# Tuning a minibinder against Legionella uridine/cytidine kinase

The target was uridine/cytidine kinase from Legionella hackeliae, a member of an enzyme family that phosphorylates pyrimidine nucleosides. The binder was a 63-residue miniprotein.

Target sequence: MYVMAICAPLESNVSEFVELLKERLKKPITIFNESDYLKSKIIEQPKKDIEESGPQDVEINFQQLKKDIEEEEGVVLLIGHNFYKKDALKENLGSCLSSKIFFEVSPESCLANFMRKQNPEDVDKAITHYTQQIKPANDTINITKKFANLIIPELTDYSAVLDMICSTLVKHVVEKNYTSQRLFFRASSY

Starting binder: MRRRFTPEEIAEGERELEELVEEIRRRMSRRAARILIEELRSYSPHSRVRVIRVLRELLSRAR

Predicted starting complex, target first:
């Protein structure tokens, strides 16, 4: 089994990159998104002090994530922001990741991406949210890129990077109908 | 690599920045405006062209 993680800052549009990867690979792969494993979806305690306007800590259900990964065969892609934080790697994911990619996007691009999505009537709230939540979170996320095996710089054309990643992934794709009387050494449907 | 802008596009972005700063001050609280303007000025002229255009478009629709 091959487990590839891709981490990116908030508002990086990494989901668009992932869609391009899926289109280019044209093979089924399992994708787990960090957002589906967040424990903080149900928070009963509000922020204790509004004067402490930093980002909320992200808590990931690593037990469930690892269980779901272990039930898969072939290729697993993990998409998120916080997988390379030290406790995430040391205590949870470090032993199961085959490769660690960081999708690098500049702060100015993240600001532009975020603001493009906003309602013009809410501009003051949007900037307040960006400075209180997004920028500080990205500061902590961006320092984790040092733990990646590969950093993908911000590009206008990702074709070469997509080719390289697809070449790696296709080697590990398991053919779904391989049990239909075929011998293992002739699995050429990658 | 990042998108490259021509010298003319960069110069236009710098002129647009001054108009945008005035609009930001009109549209936002004093604190939020100051933070955003400082953030924009921390970027290089080339790297801020795109974000200036995005903010101008956003604010023009909310007049």
């Amino acid at each position: 089994m091959y487990v590839m993680a891709i981490c990116a800052p908030l508002e990086s549009n990494v989901s668009e990159f992932v869609e391009l990867l899926k289109e280019r690979l044209k093979k089924p792969i399992t994708i787990f998104n960090e957002s589906d494993y967040l424990k903080s979806k149900i928070i009963e305690q509000p922020k204790k002090d509004i004067e402490e306007s930093g980002p909320q800590d992200v808590e990931i259900n690593f037990q469930q994530l690892k269980k779901d990964i272990e039930e898969e065969e072939g290729v697993v892609l993990l998409i998120g922001h916080n997988f390379y934080k030290k406790d995430a790697l040391k205590e949870n994911l470090g032993s199961c990741l085959s490769s660690k990619i960081f999708f690098e996007v500049s702060p100015e691009s993240c600001l532009a991406n975020f603001m493009r999505k906003q309602n013009p009537e809410d501009v003051d709230k949007a900037i307040t949210h960006y400075t209180q939540q997004i920028k500080p979170a990205n500061d902590t996320i961006n320092i984790t890129k040092k733990f990646a095996n590969l950093i993908i710089p911000e590009l206008t054309d990702y074709s070469a990077v997509l080719d390289m990643i697809c070449s790696t992934l296709v080697k590990h794709v398991v053919e779904k109908n391989y049990t239909s009387q075929r011998l293992f050494f002739r699995a050429s449907s990658y | 690599m990042r998108r490259r802008f021509t010298p003319e596009e960069i110069a236009e972005g710098e002129r647009e920045l001054e108009e945008l700063v005035e609009e930001i001050r009109r549209r936002m609280s004093r604190r939020a405006a100051r933070i955003l303007i400082e953030e924009l000025r921390s970027y290089s002229p080339h790297s801020r062209v795109r974000v200036i255009r995005v903010l101008r478009e956003l604010l023009s629709r909310a007049r």

The site centred on two helical stretches of the target, roughly P107 to R116 and V123 to K135, and the loop between them. The binder faced it mainly with its second and third helices and their neighbouring loops. All structures and effects on binding here were computed, not measured. Each mutant was compared with the parent sequence, meaning the best design up to that point.

1. R2A left predicted binding unchanged. R2, in the loop at the binder's N-terminus, had only grazed the target's S106, E154 and T156, and alanine made no lasting contact. Near the other end of the binder, R61 settled against the target's P120. The arginine at position 2 appeared to contribute little, and the parent sequence stayed as it was.

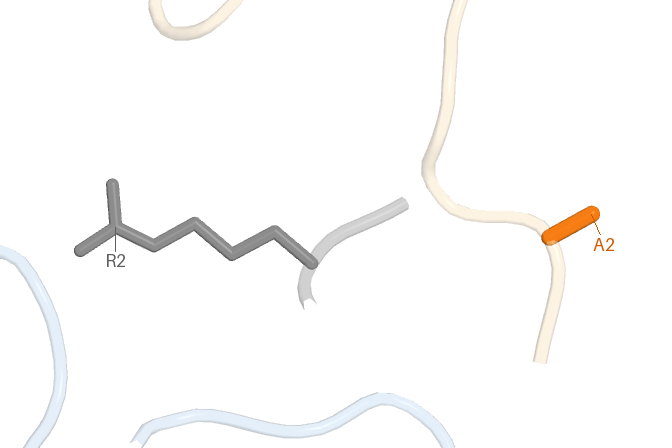
R2A with the old binder overlaid on the new pose, the old side chain in gray and the new in orange; target residues, blue in these close-ups, are too distant to appear here. Throughout, dashed lines are the polar contacts of just the one model drawn; the text goes by what most predictions agree on, which may be fewer bonds.

2. Y43R ranked far lower. The binder's Y43, in the loop between helices 2 and 3, had rested against the target's E108 and L111, and with arginine there the binder could no longer be placed reliably. A positive charge beside a glutamate looks attractive on paper, but a flexible, charged chain was probably a poor substitute for a flat ring next to leucine.

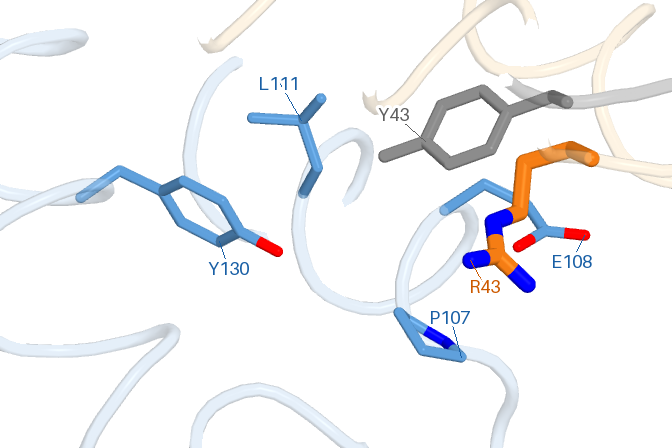
Y43R with the target's P107, E108, L111 and Y130.

3. With R50S, the modelled interaction was about as strong as before. R50, on binder helix 3, had hydrogen-bonded to the target's S109 and N113 while sitting near the like-charged R116. Serine had no persistent contact, though the binder's M1 gained a backbone hydrogen bond to the target's T156, and its Y43 reached the target's P107. Losing the arginine's hydrogen bonds may have been offset by relief from charge repulsion. The mutation was not kept.

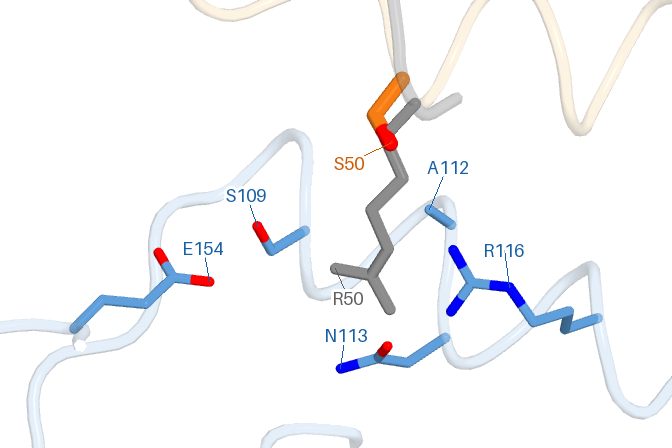
R50S with the target's S109, A112, N113, R116 and E154.

4. R2N ranked level with the parent sequence. Asparagine lay against the target's E154, where arginine had made only a glancing contact. Meanwhile, the binder's S29 lost its backbone hydrogen bond to the target's D124, and its V51 left the target's A112. Three quite different side chains had now performed alike at position 2, and arginine stayed.

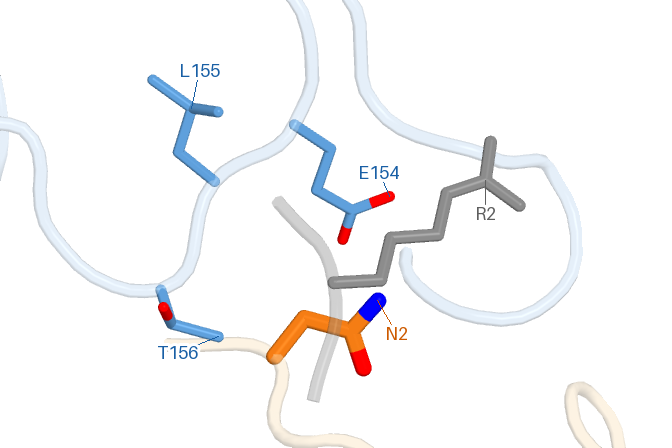
R2N with the target's E154, L155 and T156, the old binder overlaid on the new pose.

5. Predicted binding was much weaker for Y43V. The tyrosine's contacts with the target's E108 and L111 gave way to a complex with no dependable pose. Valine is hydrophobic but short and branched, so this position seemed to need the reach or flat face of a ring as well as nonpolar character.

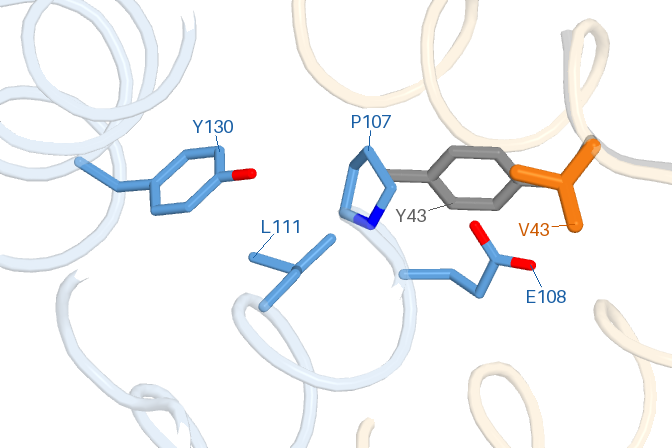
Y43V with the target's P107, E108, L111 and Y130.

6. R4K made no real difference to predicted binding. Neither residue held a contact with the target from this spot in the binder's N-terminal loop. A swap that preserves charge away from the interface would be expected to do little, and it was not carried forward.

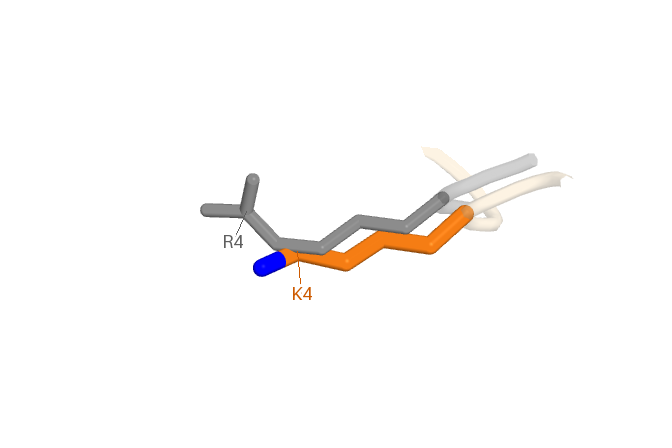
R4K, with no target residue near enough to be drawn.

7. Y43H reduced predicted binding. Histidine kept the tyrosine's contact with the target's E108 but not the one with L111. The binder's V51 and L58 also came away from the target's A112 and M115, respectively, and a new salt bridge from binder R50 to target E154 did not make up the difference. The penalty was milder than for arginine or valine, suggesting that a smaller, more polar ring could do part of the tyrosine's job.

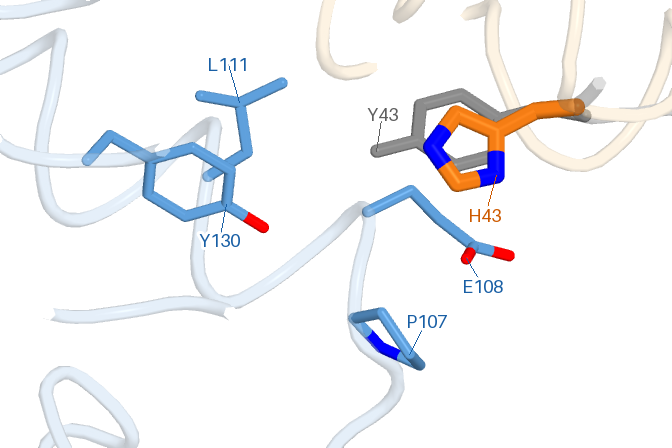
Y43H with the target's P107, E108, L111 and Y130.

8. The modelled interaction got far weaker with L36R. L36, on binder helix 2, had nestled against the target's I127, whereas the mutant had no well-defined position on the target. The likely cause was a charged group forced into a hydrophobic contact, where it would have to shed water with little in return.

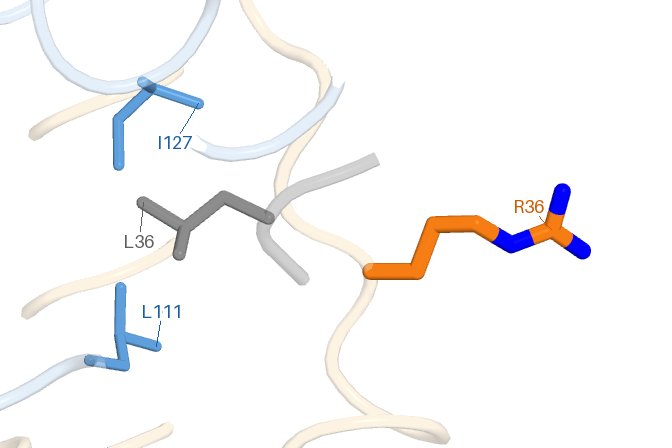
L36R with the target's L111 and I127, the mutant overlaid on the earlier design's pose.

9. R61L improved predicted binding. R61, in the binder's C-terminal loop, had only brushed the target's P120, while leucine packed against it. Proline's nonpolar ring is a natural partner for leucine, which may explain the gain, although other contacts changed too. The binder's R27 formed a salt bridge with the target's D124, and its E39 both hydrogen-bonded to and leaned on the target's Y130. Three contacts disappeared: binder M28 with target V123, binder Y43 with target L111, and the backbone hydrogen bond from binder S29 to target D124. This mutant became the parent sequence.

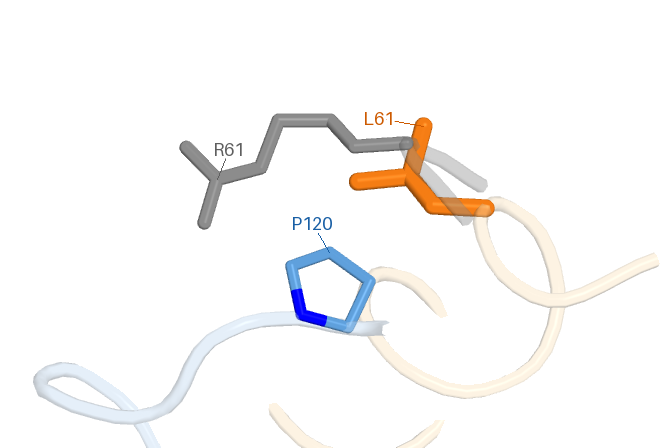
R61L with the target's P120.

10. V51A, made on that new parent sequence, ranked far lower. V51, on binder helix 3, had fitted against the target's L111 and A112, and the alanine mutant could not be docked with confidence. Alanine suits a helix well, so the trouble was more plausibly a gap left in a close hydrophobic fit.

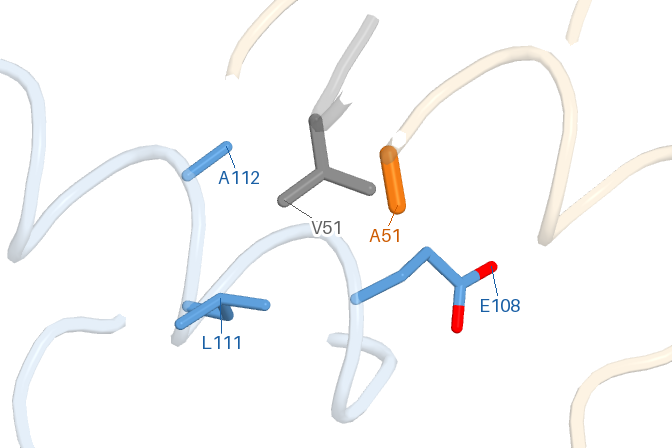
V51A with the target's E108, L111 and A112.

11. I35H sharply reduced predicted binding. On binder helix 2, histidine still touched the target's T131, as isoleucine had. However, the salt bridge from binder R27 to target D124 was lost, as was the packing of binder E39 on target Y130. The binder gained a backbone hydrogen bond from M1 to the target's T156, a salt bridge from R2 to the target's E154, and a contact from M28 to the target's V123, but these did not compensate. A polar ring may have fitted beside T131 less well than an aliphatic side chain.

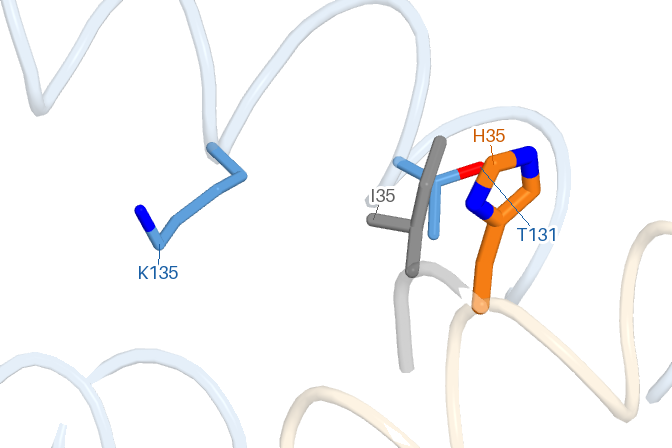
I35H with the target's T131 and K135.

12. For L59T, predicted binding was far weaker. L59, toward the end of binder helix 3, had lain against the target's V123, and threonine left the binding pose uncertain. It is shorter, more polar and less favourable in a helix than leucine, and any of those differences could have been responsible.

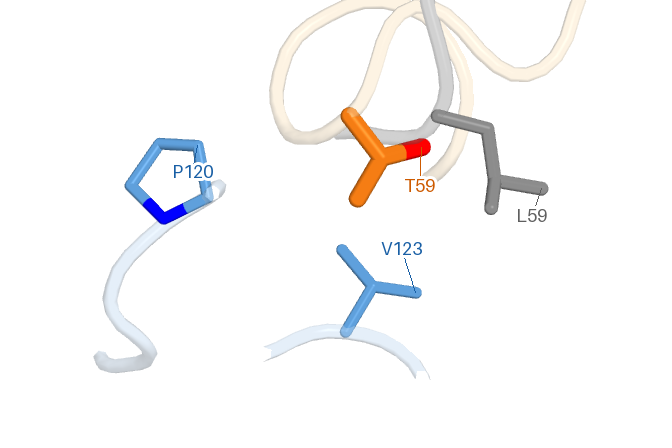
L59T with the target's P120 and V123.

13. M28G made the modelled interaction much weaker. M28, in the loop before binder helix 2, had touched the target's D124 and I127. Glycine held no contact, and the binder shifted. Its R27 lost the salt bridge to the target's D124, its E39 lost the hydrogen bond to the target's Y130, and its R50 moved away from the target's R116. In the new pose, the binder's A32, Y43 and V51 met the target's D124, L111 and E108, respectively. Glycine both removes the side chain and loosens the backbone, and either might have unsettled this loop.

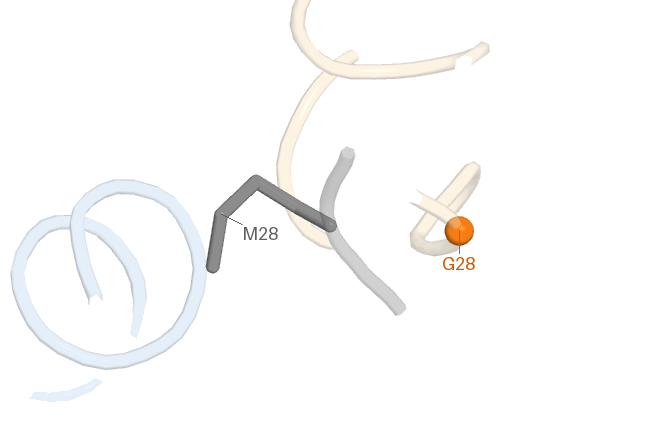
M28G with the old binder overlaid on the new pose and no target residue near enough to be drawn.

14. I35S ranked lower than the parent sequence. Serine, like isoleucine, contacted the target's T131, so the contacts alone did not explain the drop. Together with the larger loss for histidine, it suggested that this binder position benefited from a nonpolar side chain, even opposite a threonine.

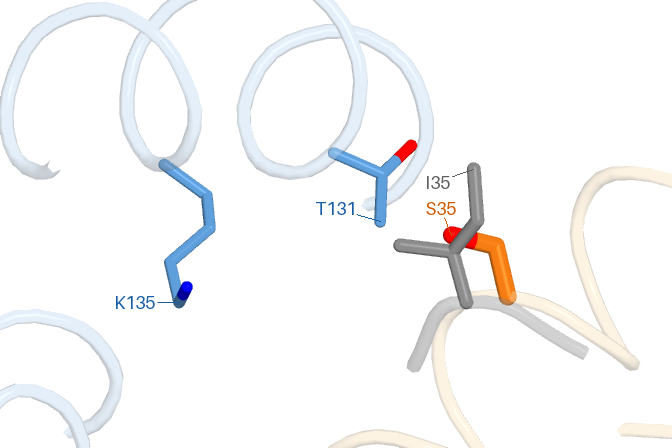
I35S with the target's T131 and K135.

15. Predicted binding fell steeply with Y43K. In this parent sequence, the binder's tyrosine sat against the target's P107 and E108, and lysine yielded no convincing pose. As with arginine, the chance to pair with E108 apparently could not replace an aromatic surface.

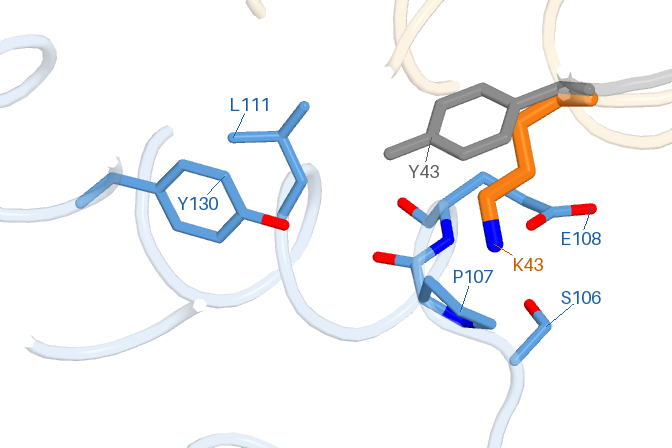
Y43K with the target's S106, P107, E108, L111 and Y130, the mutant overlaid on the earlier design's pose.

16. M28A made predicted binding stronger, and the mutation was kept. Alanine retained methionine's contact with the target's I127 and gave up the one with D124, while the binder's L36 gained a contact with the target's L111. Unlike glycine, alanine offers a methyl group and restrains the backbone. That may have been all this loop needed, with the reduced bulk perhaps letting helix 2 seat better.

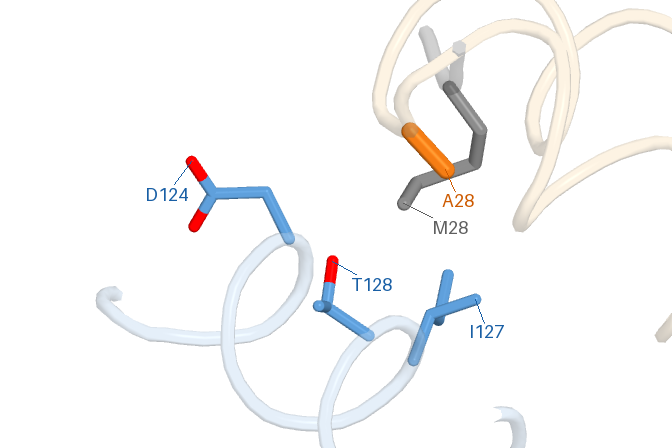
M28A with the target's D124, I127 and T128.

The best design overall carried R61L and M28A. It ranked far higher than the starting binder, and its interface was predicted with confidence. L61 was not among its clear contacts, however, so the benefit of that mutation may not have come from touching the target's P120 alone.

Final binder: MRRRFTPEEIAEGERELEELVEEIRRRASRRAARILIEELRSYSPHSRVRVIRVLRELLSLAR

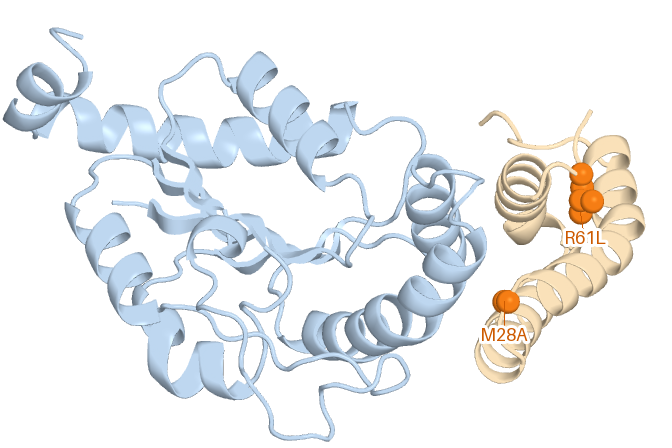
The whole final complex, with the target in pale blue, the binder in pale orange and the side chains changed from the start as orange spheres.

For this target, the predictions favoured a largely hydrophobic interface with carefully sized side chains. On binder helix 2, that meant aliphatic I35 against the target's T131 and K135, and L36 against its L111, I127 and Y130. On helix 3, it meant V51 against the target's L111 and A112, and L59 against its V123. The binder's Y43 covered the target's P107, E108 and L111, and none of the replacements tried matched its large aromatic ring. Alanine was preferred at binder position 28, beside the target's I127, and leucine outranked arginine at position 61.

Other contacts appeared in the final model but were never tested by mutation. The binder's V54, L55 and L58 gathered around the target's M115, while its E39 and S47 hydrogen-bonded to the target's Y130 and E108, respectively. Binder positions 2, 4 and 50 tolerated the changes tried without any gain.

The predictions argued against positive charges at binder positions 36 and 43, polar replacements at 35 and 59, smaller side chains at 43 and 51, and glycine at 28.